Designing an antibody against Pseudoalteromonas YfaE

How do you grip a surface where greasy side chains, charged groups and exposed backbone sit side by side? Covering the greasy parts is usually favorable, but any polar group buried along the way needs a partner to replace the water it loses. That is the problem at this site on YfaE, a class I ribonucleotide reductase maintenance protein from an unclassified Pseudoalteromonas. The structures and binding effects below may be plausible, but all are computed and none is measured.

Target: MINIITSSKQHHSVKSKGTILESLEQGSVIHKSQCRAGICGYCKCKLKSGSVAYVTEPLGFMSSGEILPCISIANGNIEIES

Starting antibody Fv: VH: QVQLQQSRAELARPGASVKMSCKASGYGATKYALQWVKQRPGQALEWIGYIIPLVGYSKNNQKFKDKATLTADKSSSTAYMQLSSLTSDDSAVYYCARQHKLNYYWGQGTTLTVSS VL: DIVLTQSPAILSVTPGDSVSLSCRASQSISNYLHWYQQRSHESPRLLITYATKLISGIPSRFSGNGSGTDFTLNINSVETEDFGMYFCQQVFTHSWTFGGGTKLEIK

Computed backbone of the complex, before any changes:
């Protein structure tokens, strides 16, 4: 399960299926995306709890605690801020 | 540096199955995808799929969906590929590969020979 | 599915010649293209990443250019060690595609 906290403090949950971005889309949670390949960084968001794995190594700069949903897979239950 | 150690060459009969391995060394070896690639003699490289050992997530080329099964042991950072229902078309060199920073590191390959 | 078409299939040259190898993608892949060298009986070796970035340890006579659908690998003043196969690879998707290759051989 991927738990999402919006900037307005609303909570959503989606099933983990594929990448985090794909899981959000399948759960009808809108999330920003552009390259979908881990290069542009537009999809980045904060990982509040849990951990992720990556299909490919992120190449762009990210702050501590950030992830790229377009190339990451949830490791069990996670919480992200969108 | 990242190093990928692949299992020894295999000789098999048609209809059998084989399971080959690729062990990754280095920190973070389970967090990133380990790729599998086929190359028949004198031919181009074919992508088979990948597995991410930490989470067990895999994705296969549709062509190999019923041919190749990808598994991993995260405690040993080892990926496995099982090829089933072998035919002579499966005779090839099989490579594993993994990204580290901007580079891709390749194993030495495992040669599979399928003969009567 | 993204198809990569390499040309020419075979390129025969004399050491010291400069050559260009072509790779064309069936759709735009931005700069998400890699170039590999493969000598006989060896694993592939990455030369160029993301169309233009030379990998550390690769001689400067290799260079890459292009974006979108048309990509070129250049070898200035071919040396005898450069003969072998060259492949392009797209990484625009998480499902890799390789080109058919160009064989660089001695004339």
């Amino acid at each position: 399960m991927i738990n999402i906290i919006t900037s307005s403090k609303q909570h959503h949950s989606v099933k983990s299926k594929g990448t985090i971005l794909e899981s959000l889309e399948q759960g009808s949670v809108i999330h920003k995306s552009q390259c979908r390949a881990g290069i542009c960084g537009y999809c980045k968001c904060k990982l509040k709890s849990g951990s992720v794995a990556y299909v490919t190594e992120p190449l762009g700069f990210m702050s501590s605690g950030e992830i790229l949903p377009c190339i990451s897979i949830a490791n069990g239950n996670i919480e992200i801020e969108s | 540096q990242v190093q990928l150690q692949q299992s020894r060459a295999e000789l098999a009969r048609p209809g059998a199955s084989v399971k080959m391995s690729c062990k990754a060394s280095g920190y973070g070896a389970t967090k990133y995808a380990l790729q599998w690639v086929k190359q028949r003699p004198g031919q181009a490289l074919e992508w088979i799929g990948y597995i991410i050992p930490l989470v067990g997530y895999s994705k296969n080329n549709q062509k190999f969906k019923d041919k190749a099964t990808l598994t991993a042991d995260k405690s040993s950072s080892t990926a496995y590929m099982q090829l089933s229902s072998l035919t002579s078309d499966d005779s090839a060199v099989y490579y594993c590969a993994r990204q580290h920073k901007l580079n891709y590191y390749w194993g030495q390959g495992t040669t599979l020979t399928v003969s009567s | 599915d993204i198809v990569l078409t390499q040309s020419p299939a075979i390129l025969s040259v004399t050491p010291g010649d400069s050559v260009s190898l072509s790779c064309r993608a069936s759709q735009s892949i931005s700069n998400y293209l890699h170039w590999y060298q493969q000598r006989s009986h060896e694993s592939p070796r990455l030369l160029i990443t993301y169309a233009t970035k030379l990998i550390s340890g690769i001689p400067s006579r290799f260079s890459g250019n292009g974006s979108g659908t048309d990509f070129t690998l250049n070898i200035n003043s071919v040396e005898t060690e450069d003969f072998g196969m060259y492949f392009c690879q797209q990484v625009f998707t998480h499902s890799w595609t390789f080109g058919g290759g160009t064989k660089l051989e001695i004339k």

Numbering is sequential along each chain, with no antibody scheme applied. At the start, the heavy chain lies along target A53 to L59, with heavy K31 and A33 making backbone hydrogen bonds to target Y54. The light chain covers target A37 and I39. Each mutant is made from, and compared with, the best design so far, called the template.

Mutant 1. After heavy Y32M and A33W in CDR-H1, the binder is predicted to bind far more loosely. In the template, heavy Y32 rests on target Y54 and E57, and heavy A33 sits against target V55. The mutant cannot be placed reliably, so its contacts are unknown. Tryptophan may be too bulky where the two backbones meet, though neither change is tested alone.

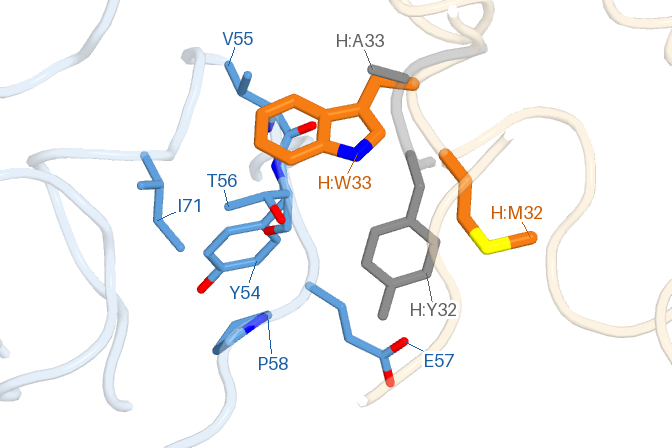
Heavy Y32M and A33W overlaid on the template's pose near target Y54 to P58, with old side chains gray, new ones orange and target residues blue. The close-ups each come from a single predicted structure, whose polar contacts are dashed; the text counts only contacts that most of the models share.

Mutant 2. Our model suggests that heavy I52S in CDR-H2, with heavy H100R in CDR-H3, enhances recognition of the target. Histidine only grazes target E57, whereas the longer, positive arginine forms a salt bridge with it. Serine gives up the isoleucine's contact with target V55, and nearby heavy L54 settles onto target A53. Charge pairing, a roomier fit or both could outweigh the few contacts lost. This becomes the template.

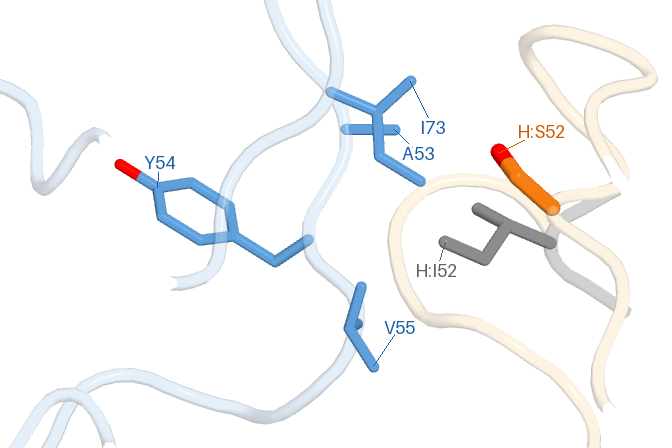
Heavy I52S beside target A53, Y54, V55 and I73.

Mutant 3. Introduced into the binder, heavy Q99R and K101R in CDR-H3, with light Y32H in CDR-L1 and F92L in CDR-L3, give a predicted affinity that is improved. Heavy R99 trades the glutamine's contacts with target T56 and E57 for packing on target L59, while R101 keeps the backbone bond to E57. Light H32 touches the target less than tyrosine does, and light 92 has no steady contact either way. Extra positive charge near target E57 may help, but the contacts offer no clear explanation. All four changes carry forward.

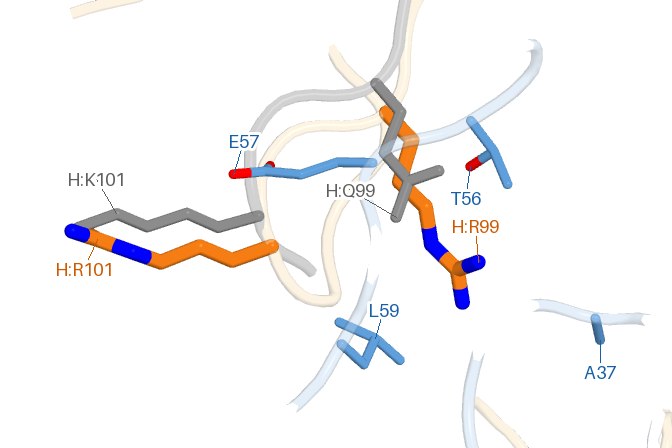
Heavy Q99R and K101R near target A37, T56, E57 and L59.

Mutant 4. After heavy K31Y, Y50W, S52R and Y57G, predicted binding is much weaker, and no dependable pose emerges. In the template, heavy K31 lies on target Y54, heavy Y50 on target V55, and heavy Y57 on target G18 and I73, while heavy S52 skims target A53 and I73. Enlarging two CDR-H2 side chains while removing a third plausibly spoils the fit.

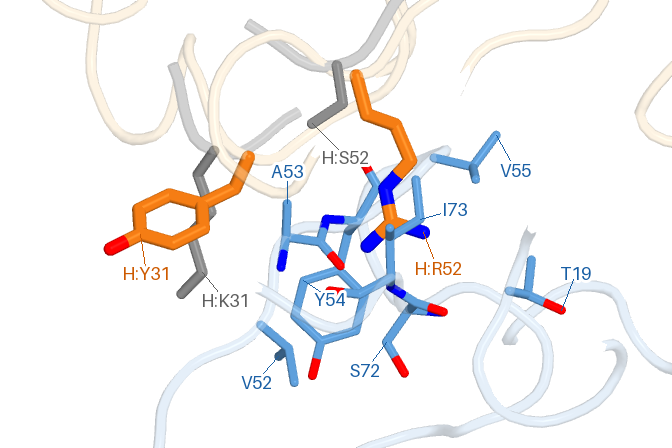
Heavy K31Y and S52R overlaid on the template's pose near target A53, Y54, V55 and I73.

Mutant 5. Our model suggests that heavy Y50V with R99K severely hinders recognition. Again the pose is too uncertain to read. Valine probably cannot reach target V55 as the tyrosine ring does, and lysine keeps the charge of heavy R99 without the flat guanidinium group, which may matter for lying against target L59. Either could be responsible.

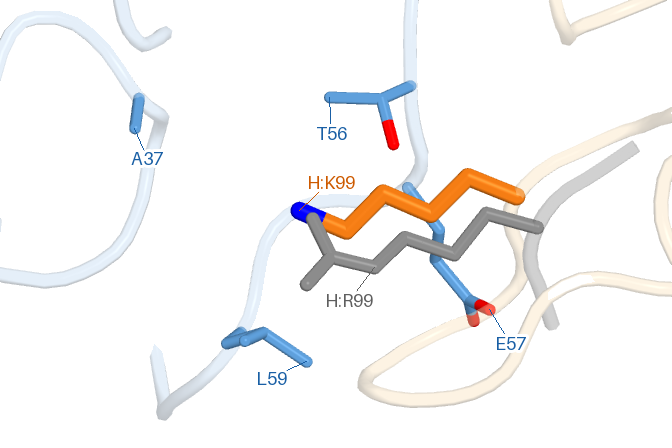
Heavy R99K overlaid on the template's pose near target A37, T56, E57 and L59.

Mutant 6. Together, heavy Y32H, R99Q and R101K and light L92Y give a computed affinity that is compromised. Heavy H32 and Q99 both hydrogen-bond to target E57, but Q99 leaves target L59 and heavy K101 loses the backbone bond to E57. Light Y92 only brushes target C35 and R36. Since the new bonds bring no net gain, the two arginines may be worth more than their contacts suggest.

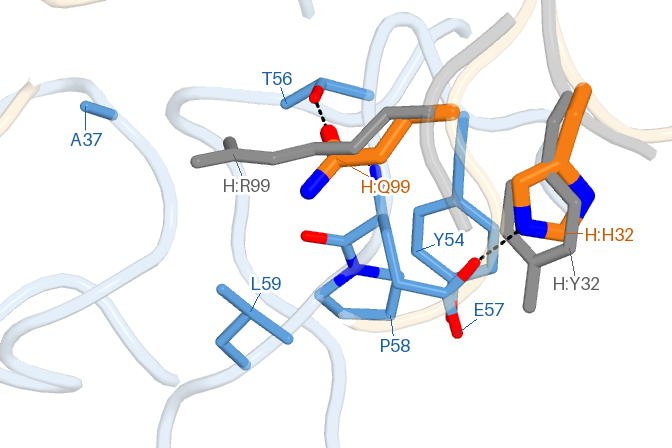
Heavy Y32H and R99Q near target Y54, T56, E57 and L59.

Mutant 7. After heavy V55N and R101N, the binder is predicted to bind more loosely. The valine in CDR-H2 packs against target I73 and N75, whereas the polar asparagine barely reaches that patch. Heavy N101 keeps the backbone bond to target E57 but has no charge. Heavy K31 also lets go of target Y54, although CDR-H1 gains contacts with target T56 to P58. Lost nonpolar contact and lost charge are both reasonable suspects.

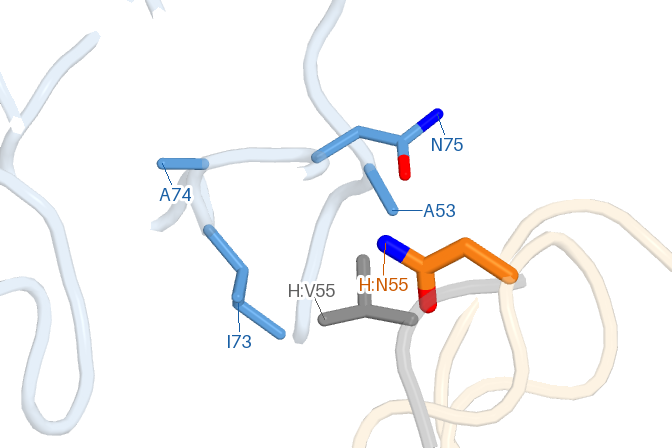
Heavy V55N beside target A53, I73, A74 and N75.

Mutant 8. Our model suggests that heavy T30I in CDR-H1, with P53I in CDR-H2, has little effect on recognition. Neither position touches the target steadily before or after, so the added hydrophobic surface presumably has nothing to cover. The template stays.

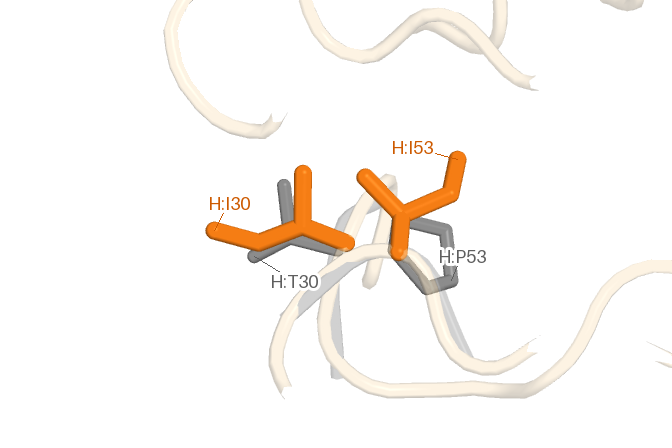
Heavy T30I and P53I, with no target residue close enough to draw.

Mutant 9. Heavy L34I in CDR-H1, again with heavy P53I, gives a predicted affinity that is essentially conserved. Neither the old nor the new residues make lasting contact. The loops seem to tolerate these changes, but neither is kept.

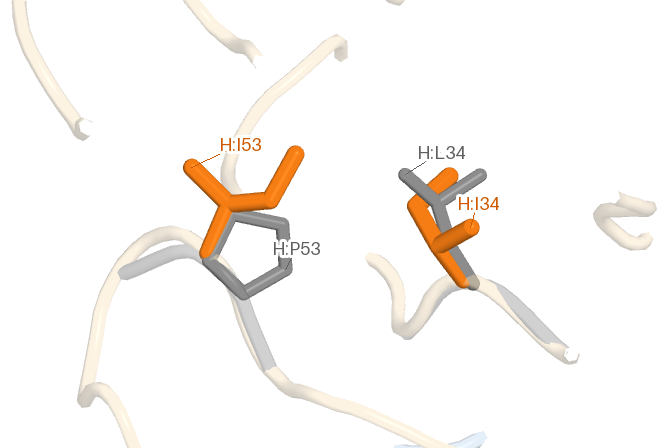
Heavy L34I and P53I, with no target residue near enough to show.

Mutant 10. After heavy Y32H and S52V, the binder is expected to bind far more loosely. Histidine retains the tyrosine's contacts with target Y54 and E57, and valine adds one with target V55, while heavy K31 stops packing on target Y54. These shifts hardly explain so large a drop. Taken with mutants 2 and 4, the result hints that heavy 52 is best kept small, though it never changes alone.

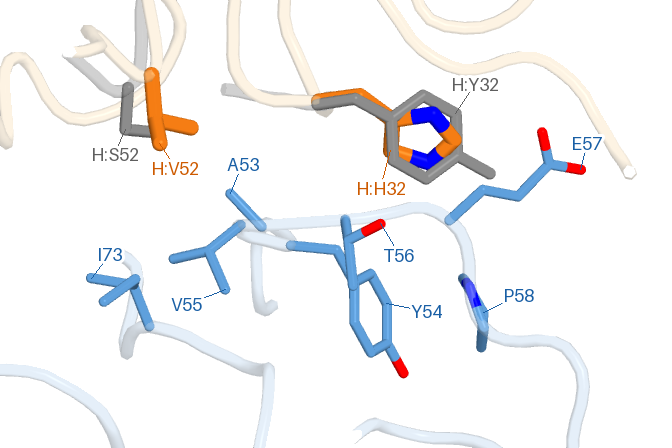
Heavy Y32H and S52V near target A53 to P58 and I73.

Mutant 11. Our model suggests that heavy Y32P with Y57L enhances recognition. Proline sits on target T56 and E57, leaving target Y54. Heavy K31 loses its hold on Y54 too, but heavy T30 now packs against target Y54 and P58, and heavy R99 gains a hydrogen bond to the target A37 backbone. Heavy L57 stays on target I73 and exchanges target G18 for N75. Proline restricts the backbone and may seat CDR-H1 more favorably, while leucine is a natural partner for isoleucine. Both enter the template.

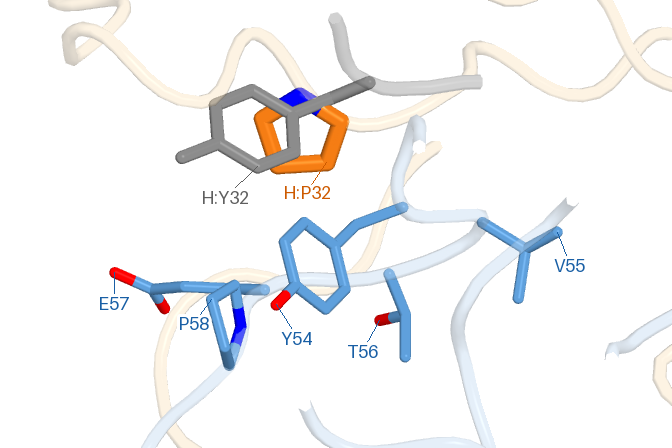
Heavy Y32P beside target Y54, V55, T56, E57 and P58.

Mutant 12. Introduced into the binder, heavy R100K and L102F with light Y50R and L92R leave predicted affinity about the same. Heavy 100 only grazes target E57 as either residue, and heavy F102 extends from target I39 to L59. In CDR-L2, light R50 loses most of the tyrosine's packing on target A37 and I39. Light R92 gains a backbone bond to target R36 but puts two positive charges close together. Gains and losses may cancel, and the template stays.

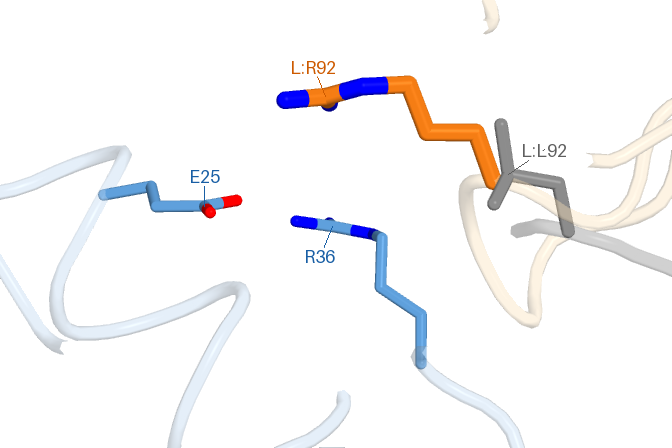
Light L92R near target E25 and R36.

Mutant 13. After heavy P32A and light H32Y, expected binding falls sharply. Alanine keeps target T56 but loses E57, and heavy T30 comes off target Y54 and P58. Light Y32 shifts its hydrogen bond from the backbone of target C35 to that of Q34 and leaves target A37. Heavy R100 regains its salt bridge to target E57, so that pairing is apparently not enough. Losing proline's constraint may matter, as may the larger light-chain ring.

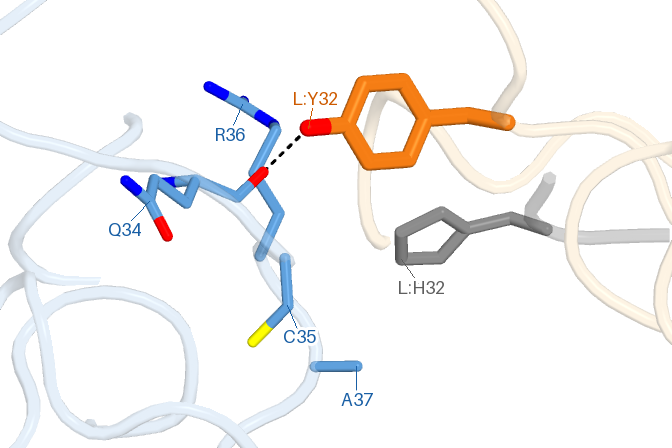
Light H32Y beside target Q34, C35, R36 and A37.

Mutant 14. Our model suggests that heavy P32Y, A33G and V55S with light L92F greatly hinder recognition. Heavy Y32 reaches target P58, heavy G33 adds a backbone bond to target V55, and light F92 adds one to target R36. However, glycine has no methyl to pack on target V55, heavy S55 leaves target N75, and heavy T30 again loses target Y54 and P58. Extra hydrogen bonds seem unable to pay for lost packing and a floppier loop.

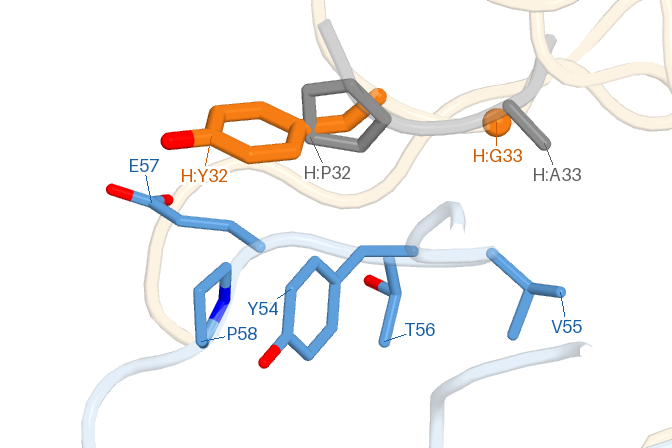
Heavy P32Y and A33G along target Y54 to P58.

Mutant 15. Together, heavy T30I, P32H, L57Y and R100Y give a computed affinity that is badly compromised. Heavy I30 loses both of the threonine's contacts, heavy H32 keeps only target E57, and heavy Y100 merely brushes E57. Heavy Y57 keeps target I73 and gains K17 and a backbone bond to G18, but heavy R99 loses its hydrogen bonds to target A37, T56 and E57. That loss may be the main cost. T30I, harmless in mutant 8, now alters a contacting residue, so its earlier tolerance need not carry over.

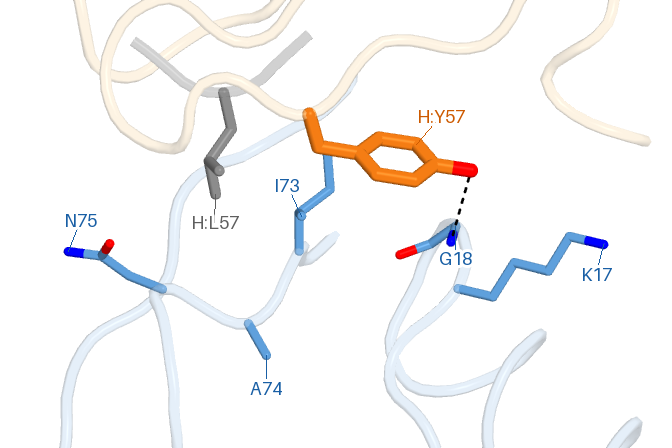
Heavy L57Y near target K17, G18, I73, A74 and N75.

The best design overall is mutant 11, with a confidently modelled interface and much stronger predicted binding than the start. It carries heavy Y32P, I52S, Y57L, Q99R, H100R and K101R, plus light Y32H and F92L.

Final design: VH: QVQLQQSRAELARPGASVKMSCKASGYGATKPALQWVKQRPGQALEWIGYISPLVGLSKNNQKFKDKATLTADKSSSTAYMQLSSLTSDDSAVYYCARRRRLNYYWGQGTTLTVSS VL: DIVLTQSPAILSVTPGDSVSLSCRASQSISNHLHWYQQRSHESPRLLITYATKLISGIPSRFSGNGSGTDFTLNINSVETEDFGMYFCQQVLTHSWTFGGGTKLEIK

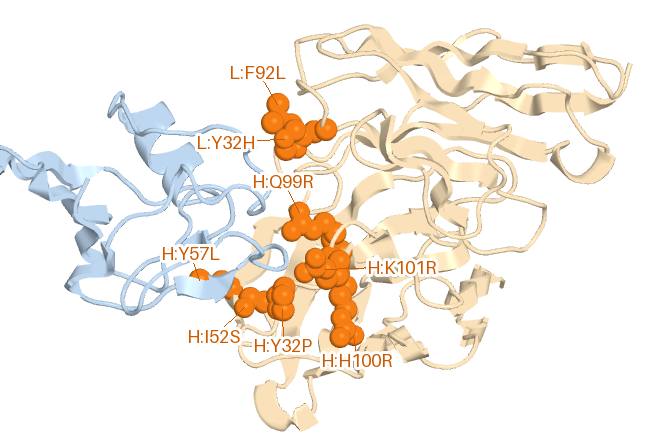
The final complex, with the target pale blue, the binder pale orange and side chains that differ from the start as orange spheres.

So what does this target want? Every change comes in a group, so individual preferences are inferences. The predictions favor a close fit along target Y54 to L59, with threonine at heavy 30, proline at heavy 32, alanine at heavy 33 and tyrosine at heavy 50. Around target T56, E57 and L59 they favor arginines at heavy 99 and 101, the first donating hydrogen bonds through its side chain and the second bonding through its backbone.

At the edges, they favor aliphatic heavy V55 and L57 by target I73 and N75, and a small residue at heavy 52. Light H32, Y50 and L92 and heavy L102 cover target C35 to I39, though the last three appear more flexible in what they accept, and light H94 bonds to the target C70 backbone. The predictions argue against crowding heavy 33 or 52, making heavy 55 polar, replacing heavy P32 or those two arginines, and giving up snug packing for an extra hydrogen bond.